# Fitting a helical minibinder to IscX

This site on IscX, a bacterial Fe-S assembly protein, posed a mixed chemical problem. Nonpolar side chains lay among acidic ones, spread over helices and a short loop, so a partner had to cover greasy surface without stripping water from polar groups and leaving them unsatisfied.

Target sequence: MNWTDSLDIAIALNDAYPKINPCIVNFVDLRQMVIALNEFDDDVNKSGEKILEVIQMNWIEERE

Starting minibinder, 82 residues: RPFTEDDRAFARLVALLLERYAARNGGVSERIVEFALEYVSSSIEGGGGTVAYYLKNPDRLQRFFERQPDRIAAEDARAAAR

The two are predicted to dock like this:
Amino acid sequence: MNWTDSLDIAIALNDAYPKINPCIVNFVDLRQMVIALNEFDDDVNKSGEKILEVIQMNWIEERE
Amino acid sequence: RPFTEDDRAFARLVALLLERYAARNGGVSERIVEFALEYVSSSIEGGGGTVAYYLKNPDRLQRFFERQPDRIAAEDARAAAR
Repeated sequence: MNWTDSLDIAIALNDAYPKINPCIVNFVDLRQMVIALNEFDDDVNKSGEKILEVIQMNWIEERE
Repeated sequence: RPFTEDDRAFARLVALLLERYAARNGGVSERIVEFALEYVSSSIEGGGGTVAYYLKNPDRLQRFFERQPDRIAAEDARAAAR
């Protein structure tokens, strides 16, 4: 699972952190949460703020 | 951690978006105000990434912020149903 798999990442975050409010997660914490996913296998330094915004938006929508 | 000029600009931008929402909708709930304060605090505490991104992309912050009242209302409705 790579940085570009934004929907799959959001689904995994929602399952791993069911009690965290994704609306208020900052990008530094969000990056660390994604890297900590067991399914995640990509370069930790490839995360940009733009892809983190997309991941956050998908996570918020998954929670709804 | 130092409180920067960018942190101040970000807080003002969120405050402006909240004022616009309140004017458009005839007010704003305490829940939305609490969300806005928590969001600003979280973004500043996380360092410069979120703050810098949204200062360069205020239209994206506006879209994000405009979705939150509907999400909060839906969340409250589900909680009441539980």

All structures and binding changes described here were computed, and none was measured at the bench.

In the starting model, the binder's helix 2 lay against target C23, I24 and N26. Helix 3 covered target F27 and reached E49, K50 and E53, while helix 4 met target C23, E53, I60, E61 and E64.

## 1. T50Q

The predicted outcome of T50Q for engagement of IscX was an improvement. The threonine, in helix 3, already hydrogen-bonded to the backbone of target F27. Glutamine kept that bond and also lay against target N26 and F27, so its extra reach probably outweighed the packing lost at binder F35, Y39 and Y53. This mutant became the working design.

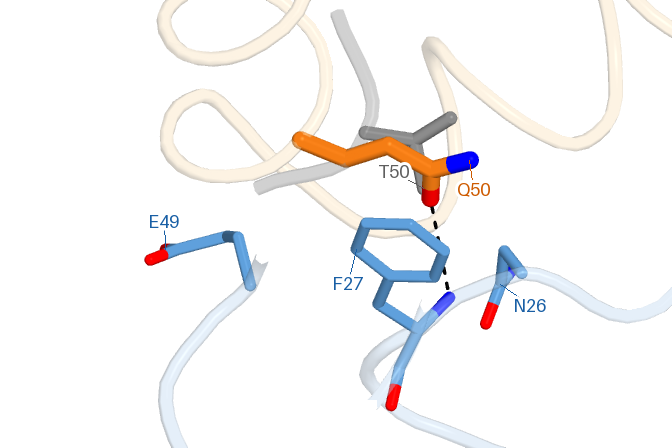
T50Q beside target N26, F27 and E49, with the old side chain gray, the new one orange and target residues blue. Each close-up shows one of several predicted models, with close polar atoms joined by dashes; a bond that most other predictions lack is treated as absent in the text.

## 2. S42Y+G46L

S42Y+G46L, applied to the working design, yielded a far looser predicted binder and was dropped. In helix 2, S42 had hydrogen-bonded to target N26 and the I24 backbone, and G46 had grazed target N26 and V28. The mutant could not be placed reliably on IscX. Bulky side chains plausibly had no room at such a close approach, though either could have been responsible.

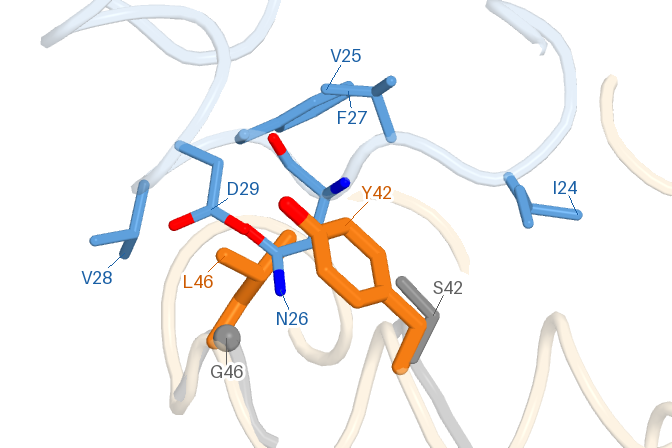
S42Y+G46L laid onto the earlier design's pose, beside target I24 through D29.

## 3. E5P+S43V

What E5P+S43V did to modelled binding was strengthen it, and both mutations were kept. Binder position 5, in helix 1, made no lasting contact either way, and valine at 43 only brushed target N26, as serine had. Binder F35, Y39 and Y53 regained their packing on target C23, I24 and F27 respectively, while binder Q50 left target N26. The helices may have settled differently, but the mutated residues' own contacts did not explain the gain.

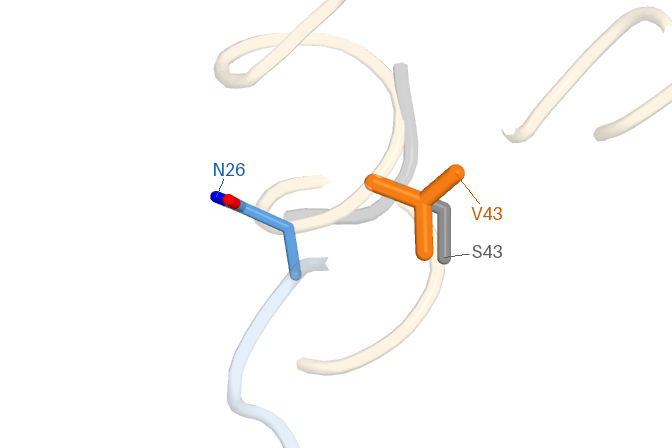
S43V beside target N26.

## 4. E45R+F64Q

With E45R+F64Q engineered in, IscX was predicted to find the binder a far tighter partner. In helix 2, an unengaged glutamate became an arginine salt-bridged to target D29. In helix 4, glutamine gave up the phenylalanine's contact with target I60 but stayed against Q56 and hydrogen-bonded to it, while binder R67 picked up target I60. Charge pairing on an acidic surface seemed the likeliest explanation, although neither mutation was tested alone. Both went forward.

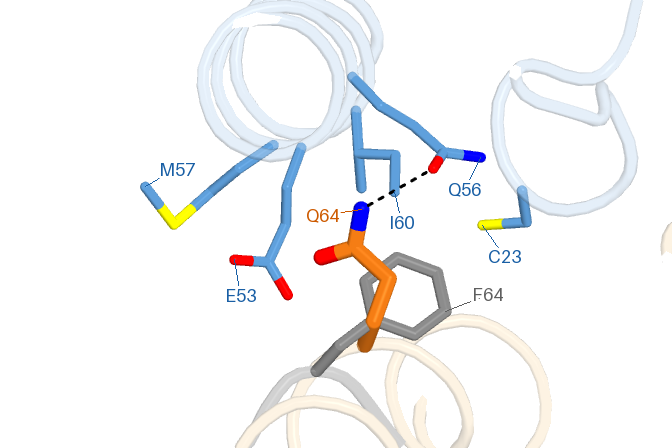
F64Q among target C23, Q56, M57 and I60.

## 5. Q64F+Q68T+P69V+E75R

The bottom line on Q64F+Q68T+P69V+E75R was improved predicted binding, and these helix 4 mutations joined the working design. The restored F64 traded the hydrogen bond to target Q56 for renewed packing on I60. Binder T68 kept the glutamine's contact with target C23 and added I60. Binder R75 reached the backbone of target I60, where glutamate had held nothing, and position 69 stayed out of contact. Fuller burial of that isoleucine may have helped, but the credit belonged to the set.

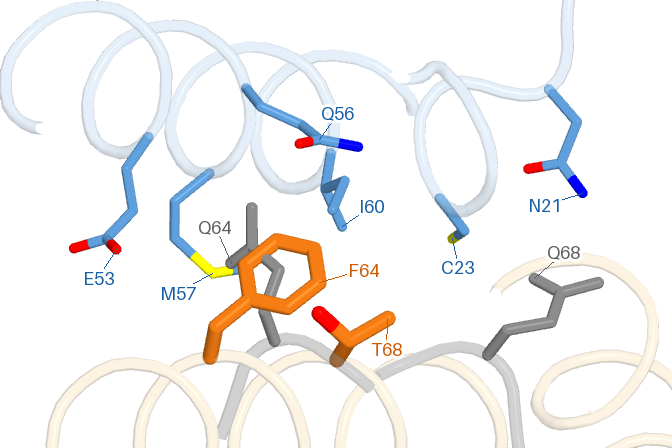
Q64F+Q68T near target C23, Q56, M57 and I60.

## 6. G46Q+G49R+Y53D+Y54N

The computed outcome of G46Q+G49R+Y53D+Y54N was a large loss of engagement, and the mutant was discarded. Binder Y53 and Y54 had each rested on target F27 and hydrogen-bonded to E53, while the glycines had skimmed the surface. No trustworthy arrangement of the new complex emerged. Removing the rings, putting aspartate near target glutamates and crowding the glycine positions could each have contributed.

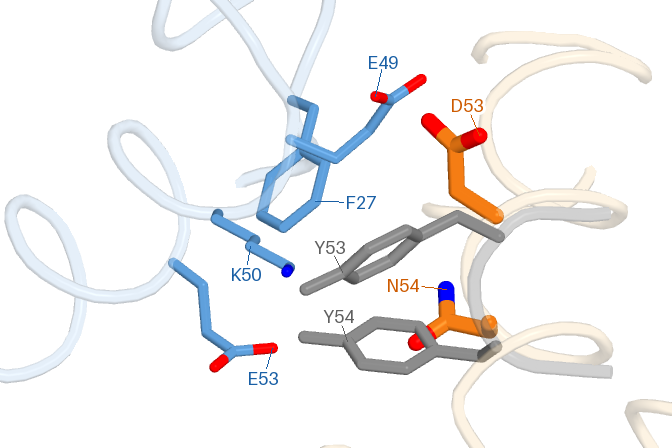
Y53D+Y54N laid onto the earlier design's pose, near target F27, E49, K50 and E53.

## 7. Q50S+R75E

Applying Q50S+R75E yielded a much looser binder in the prediction, so neither mutation stayed. Serine preserved both the backbone bond and the packing at target F27, but glutamate lost the arginine's bond to the target I60 backbone. Binder Y54, T68 and I72 also let go of target E53, I60 and C23, respectively. Negative charge near target E64 may have hurt, as may the shorter side chain at binder position 50.

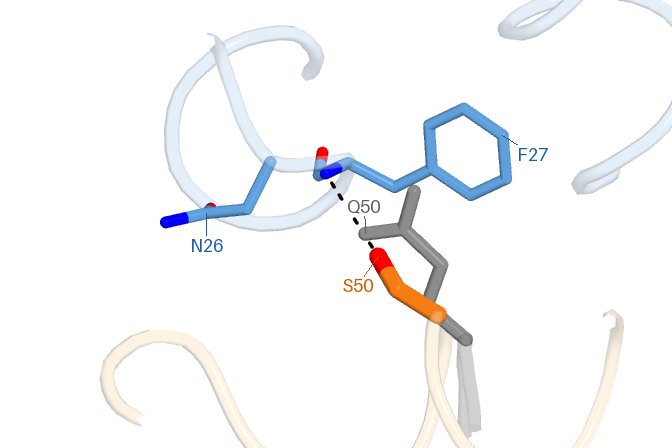
Q50S beside target N26 and F27.

## 8. Q50F

What Q50F did to predicted binding was weaken it greatly, and glutamine was retained. Phenylalanine still lay against target F27 but could not hydrogen-bond to its backbone, and the same contacts of binder Y54, T68 and I72 disappeared. This lone mutation suggested that the position needed a polar group, or could not accommodate a rigid ring without disturbing the wider interface.

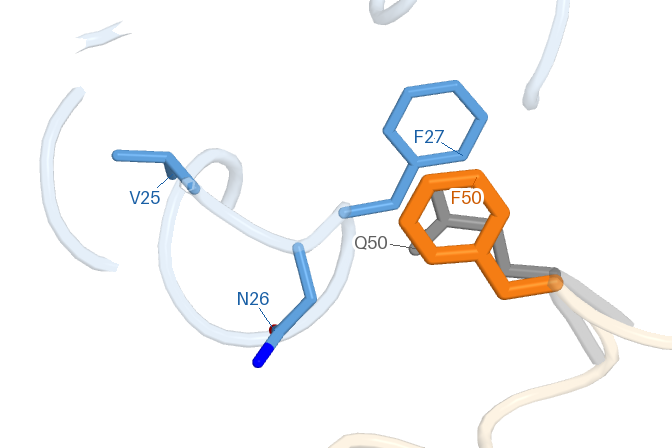
Q50F beside target V25, N26 and F27.

## 9. T68I

With T68I built in, IscX was expected to find the binder an essentially unchanged partner, and the working design kept threonine. Isoleucine covered target C23 and I60 just as threonine had, implying that a branched shape mattered more than the hydroxyl. The bond to the target I60 backbone passed from binder R75 to R71, and some neighboring packing was lost at no evident cost.

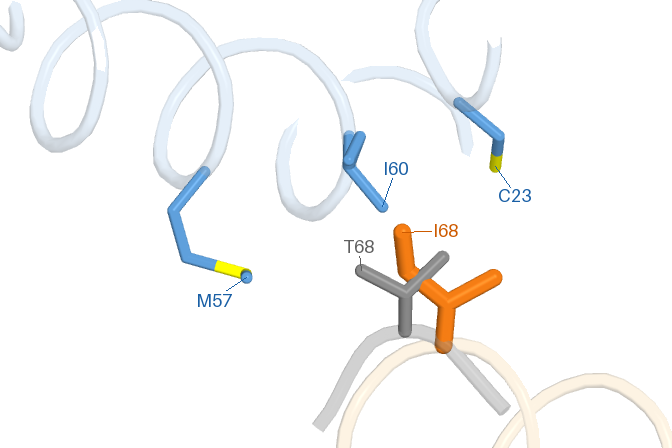
T68I near target C23, M57 and I60.

## 10. S41A+G48S+R67A+R75Q

The bottom line on S41A+G48S+R67A+R75Q was that modelled binding stayed about the same, and the mutant was not adopted. Binder A41 and S48 held no lasting contacts. Alanine at 67 lost the salt bridge to target E61 and most of the contact with M57. Binder Q75 hydrogen-bonded to target E64, leaving the I60 backbone to binder R71. Either the salt bridge was dispensable or the new bonds compensated.

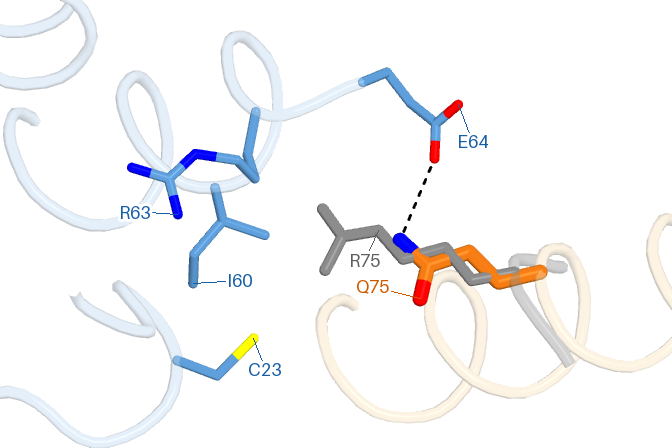
R75Q near target I60, R63 and E64.

## 11. Y39R+R78P

For engagement of IscX, the predicted outcome of Y39R+R78P was a heavy loss, and the pair was rejected. Arginine exchanged the tyrosine's packing on target I24 for a hydrogen bond to the C23 backbone. Proline removed only a glancing contact with target E64, but binder T68 and R75 both lost hold of target I60. Uncovering a nonpolar side chain and distorting helix 4 with proline were both reasonable causes.

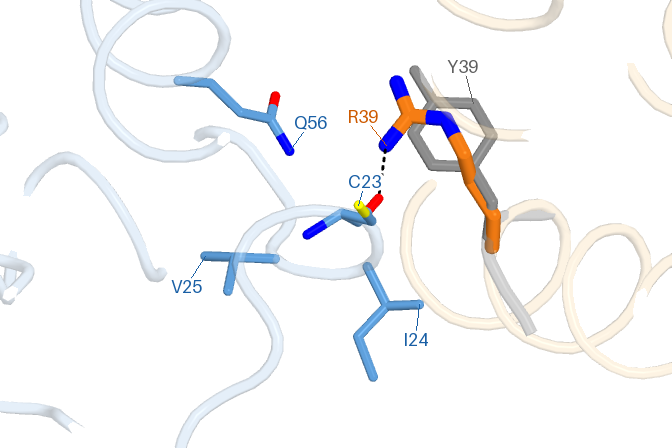
Y39R near target C23, I24 and V25.

## 12. G48P+R67V

G48P+R67V, applied to the working design, gave a looser computed binder and was set aside. Valine stayed against target M57 but could not pair with E61, and proline lost the loop glycine's light touch on target V28 and E49. Since mutant 10 had tolerated losing the same contacts, the cause more likely involved a stiffened loop, valine's poor fit in a helix, or the absence of compensating bonds.

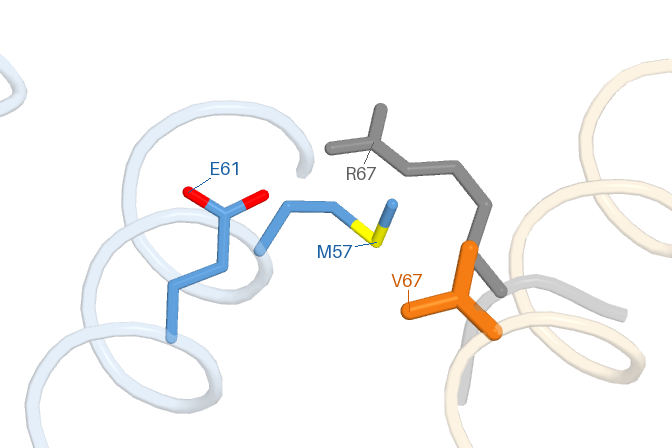
R67V beside target M57 and E61.

## 13. S42N+V43L

What S42N+V43L did to binding in the model was weaken it, so the working design stood. Asparagine kept the bond to the target I24 backbone, and its main chain still bonded to N26, but the serine's side-chain bonds to target N26 were gone. Leucine made fuller contact with that residue than valine had, while helix 4 lost contacts with target I60. The larger pair may have wedged the binder away from the loop.

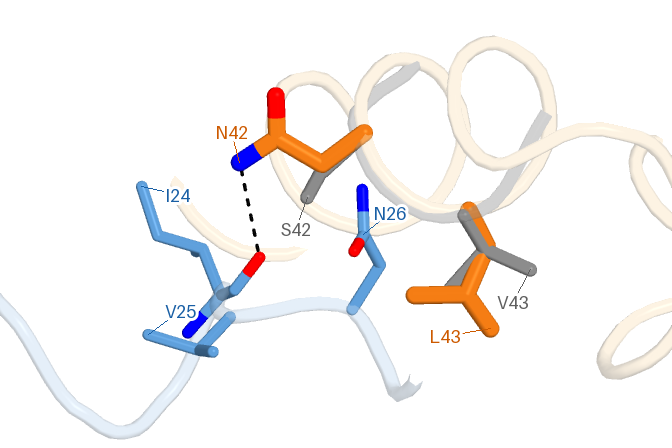
S42N+V43L beside target I24, V25 and N26.

## 14. G49F+R75N

Once G49F+R75N was introduced, IscX was predicted to find the binder a looser partner, and neither mutation was kept. The loop phenylalanine gained packing on target F27 and E49, whereas the short asparagine lost the bond to the target I60 backbone and merely grazed E64. Binder S42, T68 and I72 each lost contact too. Any local gain from the ring was apparently outweighed elsewhere.

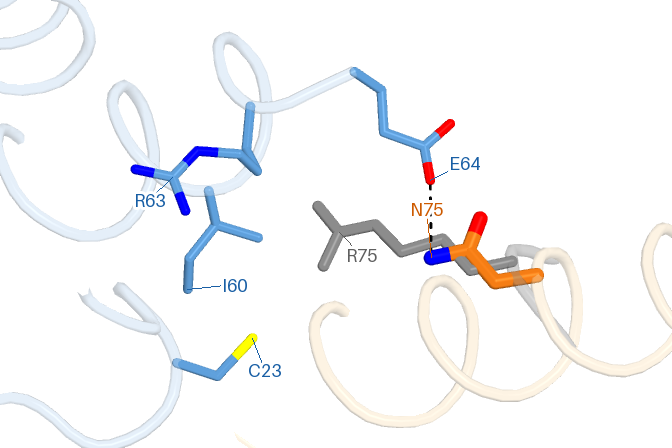
R75N near target I60, R63 and E64.

## 15. F35I+D76E

The bottom line on F35I+D76E was better predicted binding, and this mutant became the working design. Binder F35, in helix 2, had rested on target C23 and I24, whereas isoleucine only brushed them and N21. Binder position 76 made no lasting contact either way, and R75 lost its bond to target I60. The contacts did not account for the improvement.

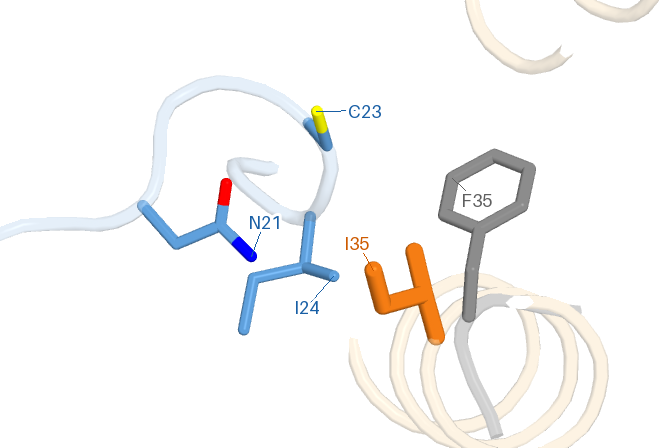
F35I near target N21, C23 and I24.

## 16. I35F+V43N

The modelled outcome of I35F+V43N was a large loss of engagement, and both were discarded. Phenylalanine returned to target C23 and I24, and asparagine, like valine, scarcely reached target N26. Binder Y39 came off target I24, and binder S42 lost a bond to target N26. The loss fitted a preference for isoleucine at 35, but its size suggested that V43N also contributed.

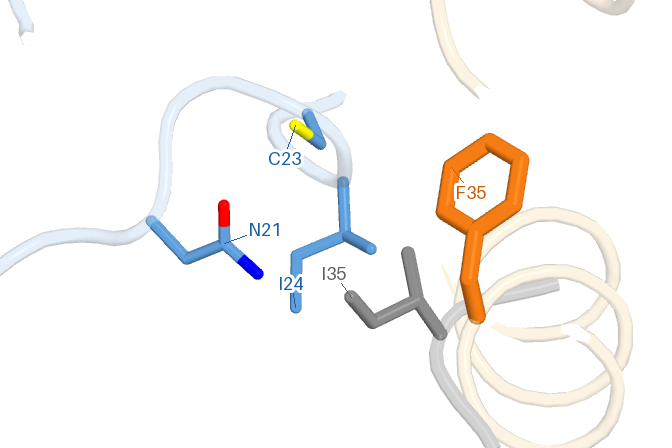
I35F near target N21, C23 and I24.

## What IscX wants from a binder

The best design was mutant 15, carrying E5P+F35I+S43V+E45R+T50Q+Q68T+P69V+E75R+D76E. It was predicted to bind far better than the start, with a confidently modelled interface.

Final sequence: RPFTPDDRAFARLVALLLERYAARNGGVSERIVEIALEYVSSVIRGGGGQVAYYLKNPDRLQRFFERTVDRIAAREARAAAR

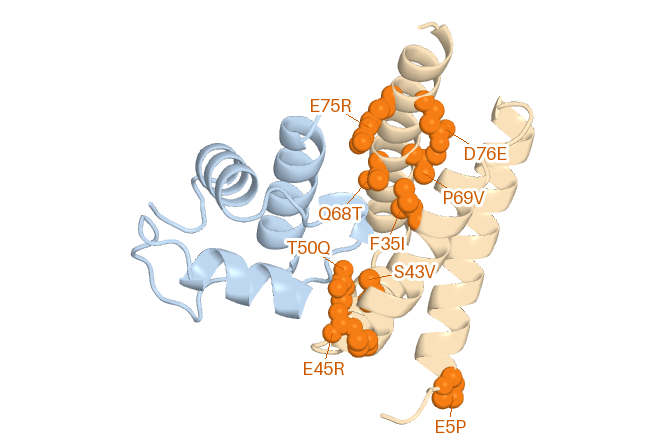
The final complex, with IscX pale blue, the binder pale orange and side chains that differ from the start as orange spheres.

Around the target loop, the predictions favored polar side chains able to reach backbone: a small serine at binder position 42 for target I24 and N26, and glutamine at binder position 50 for target F27. They favored binder tyrosines at 39, over target I24, and at 53 and 54, where each combined packing on target F27 with a hydrogen bond to E53. Binder F64, T68 and I72 covered the patch formed by target C23, M57 and I60, with isoleucine serving equally well in place of the threonine. Binder arginines at 45, 60 and 67 paired with target D29, E53 and E61, although the last pairing appeared negotiable. Modest branched residues suited binder positions 35 and 43.

The predictions disfavored phenylalanine at binder position 50. Less certainly, because the mutations came in groups, they disfavored bulk at 42, 46 and 49, loss of the interface tyrosines, glutamate at 75, and proline at 48 or 78.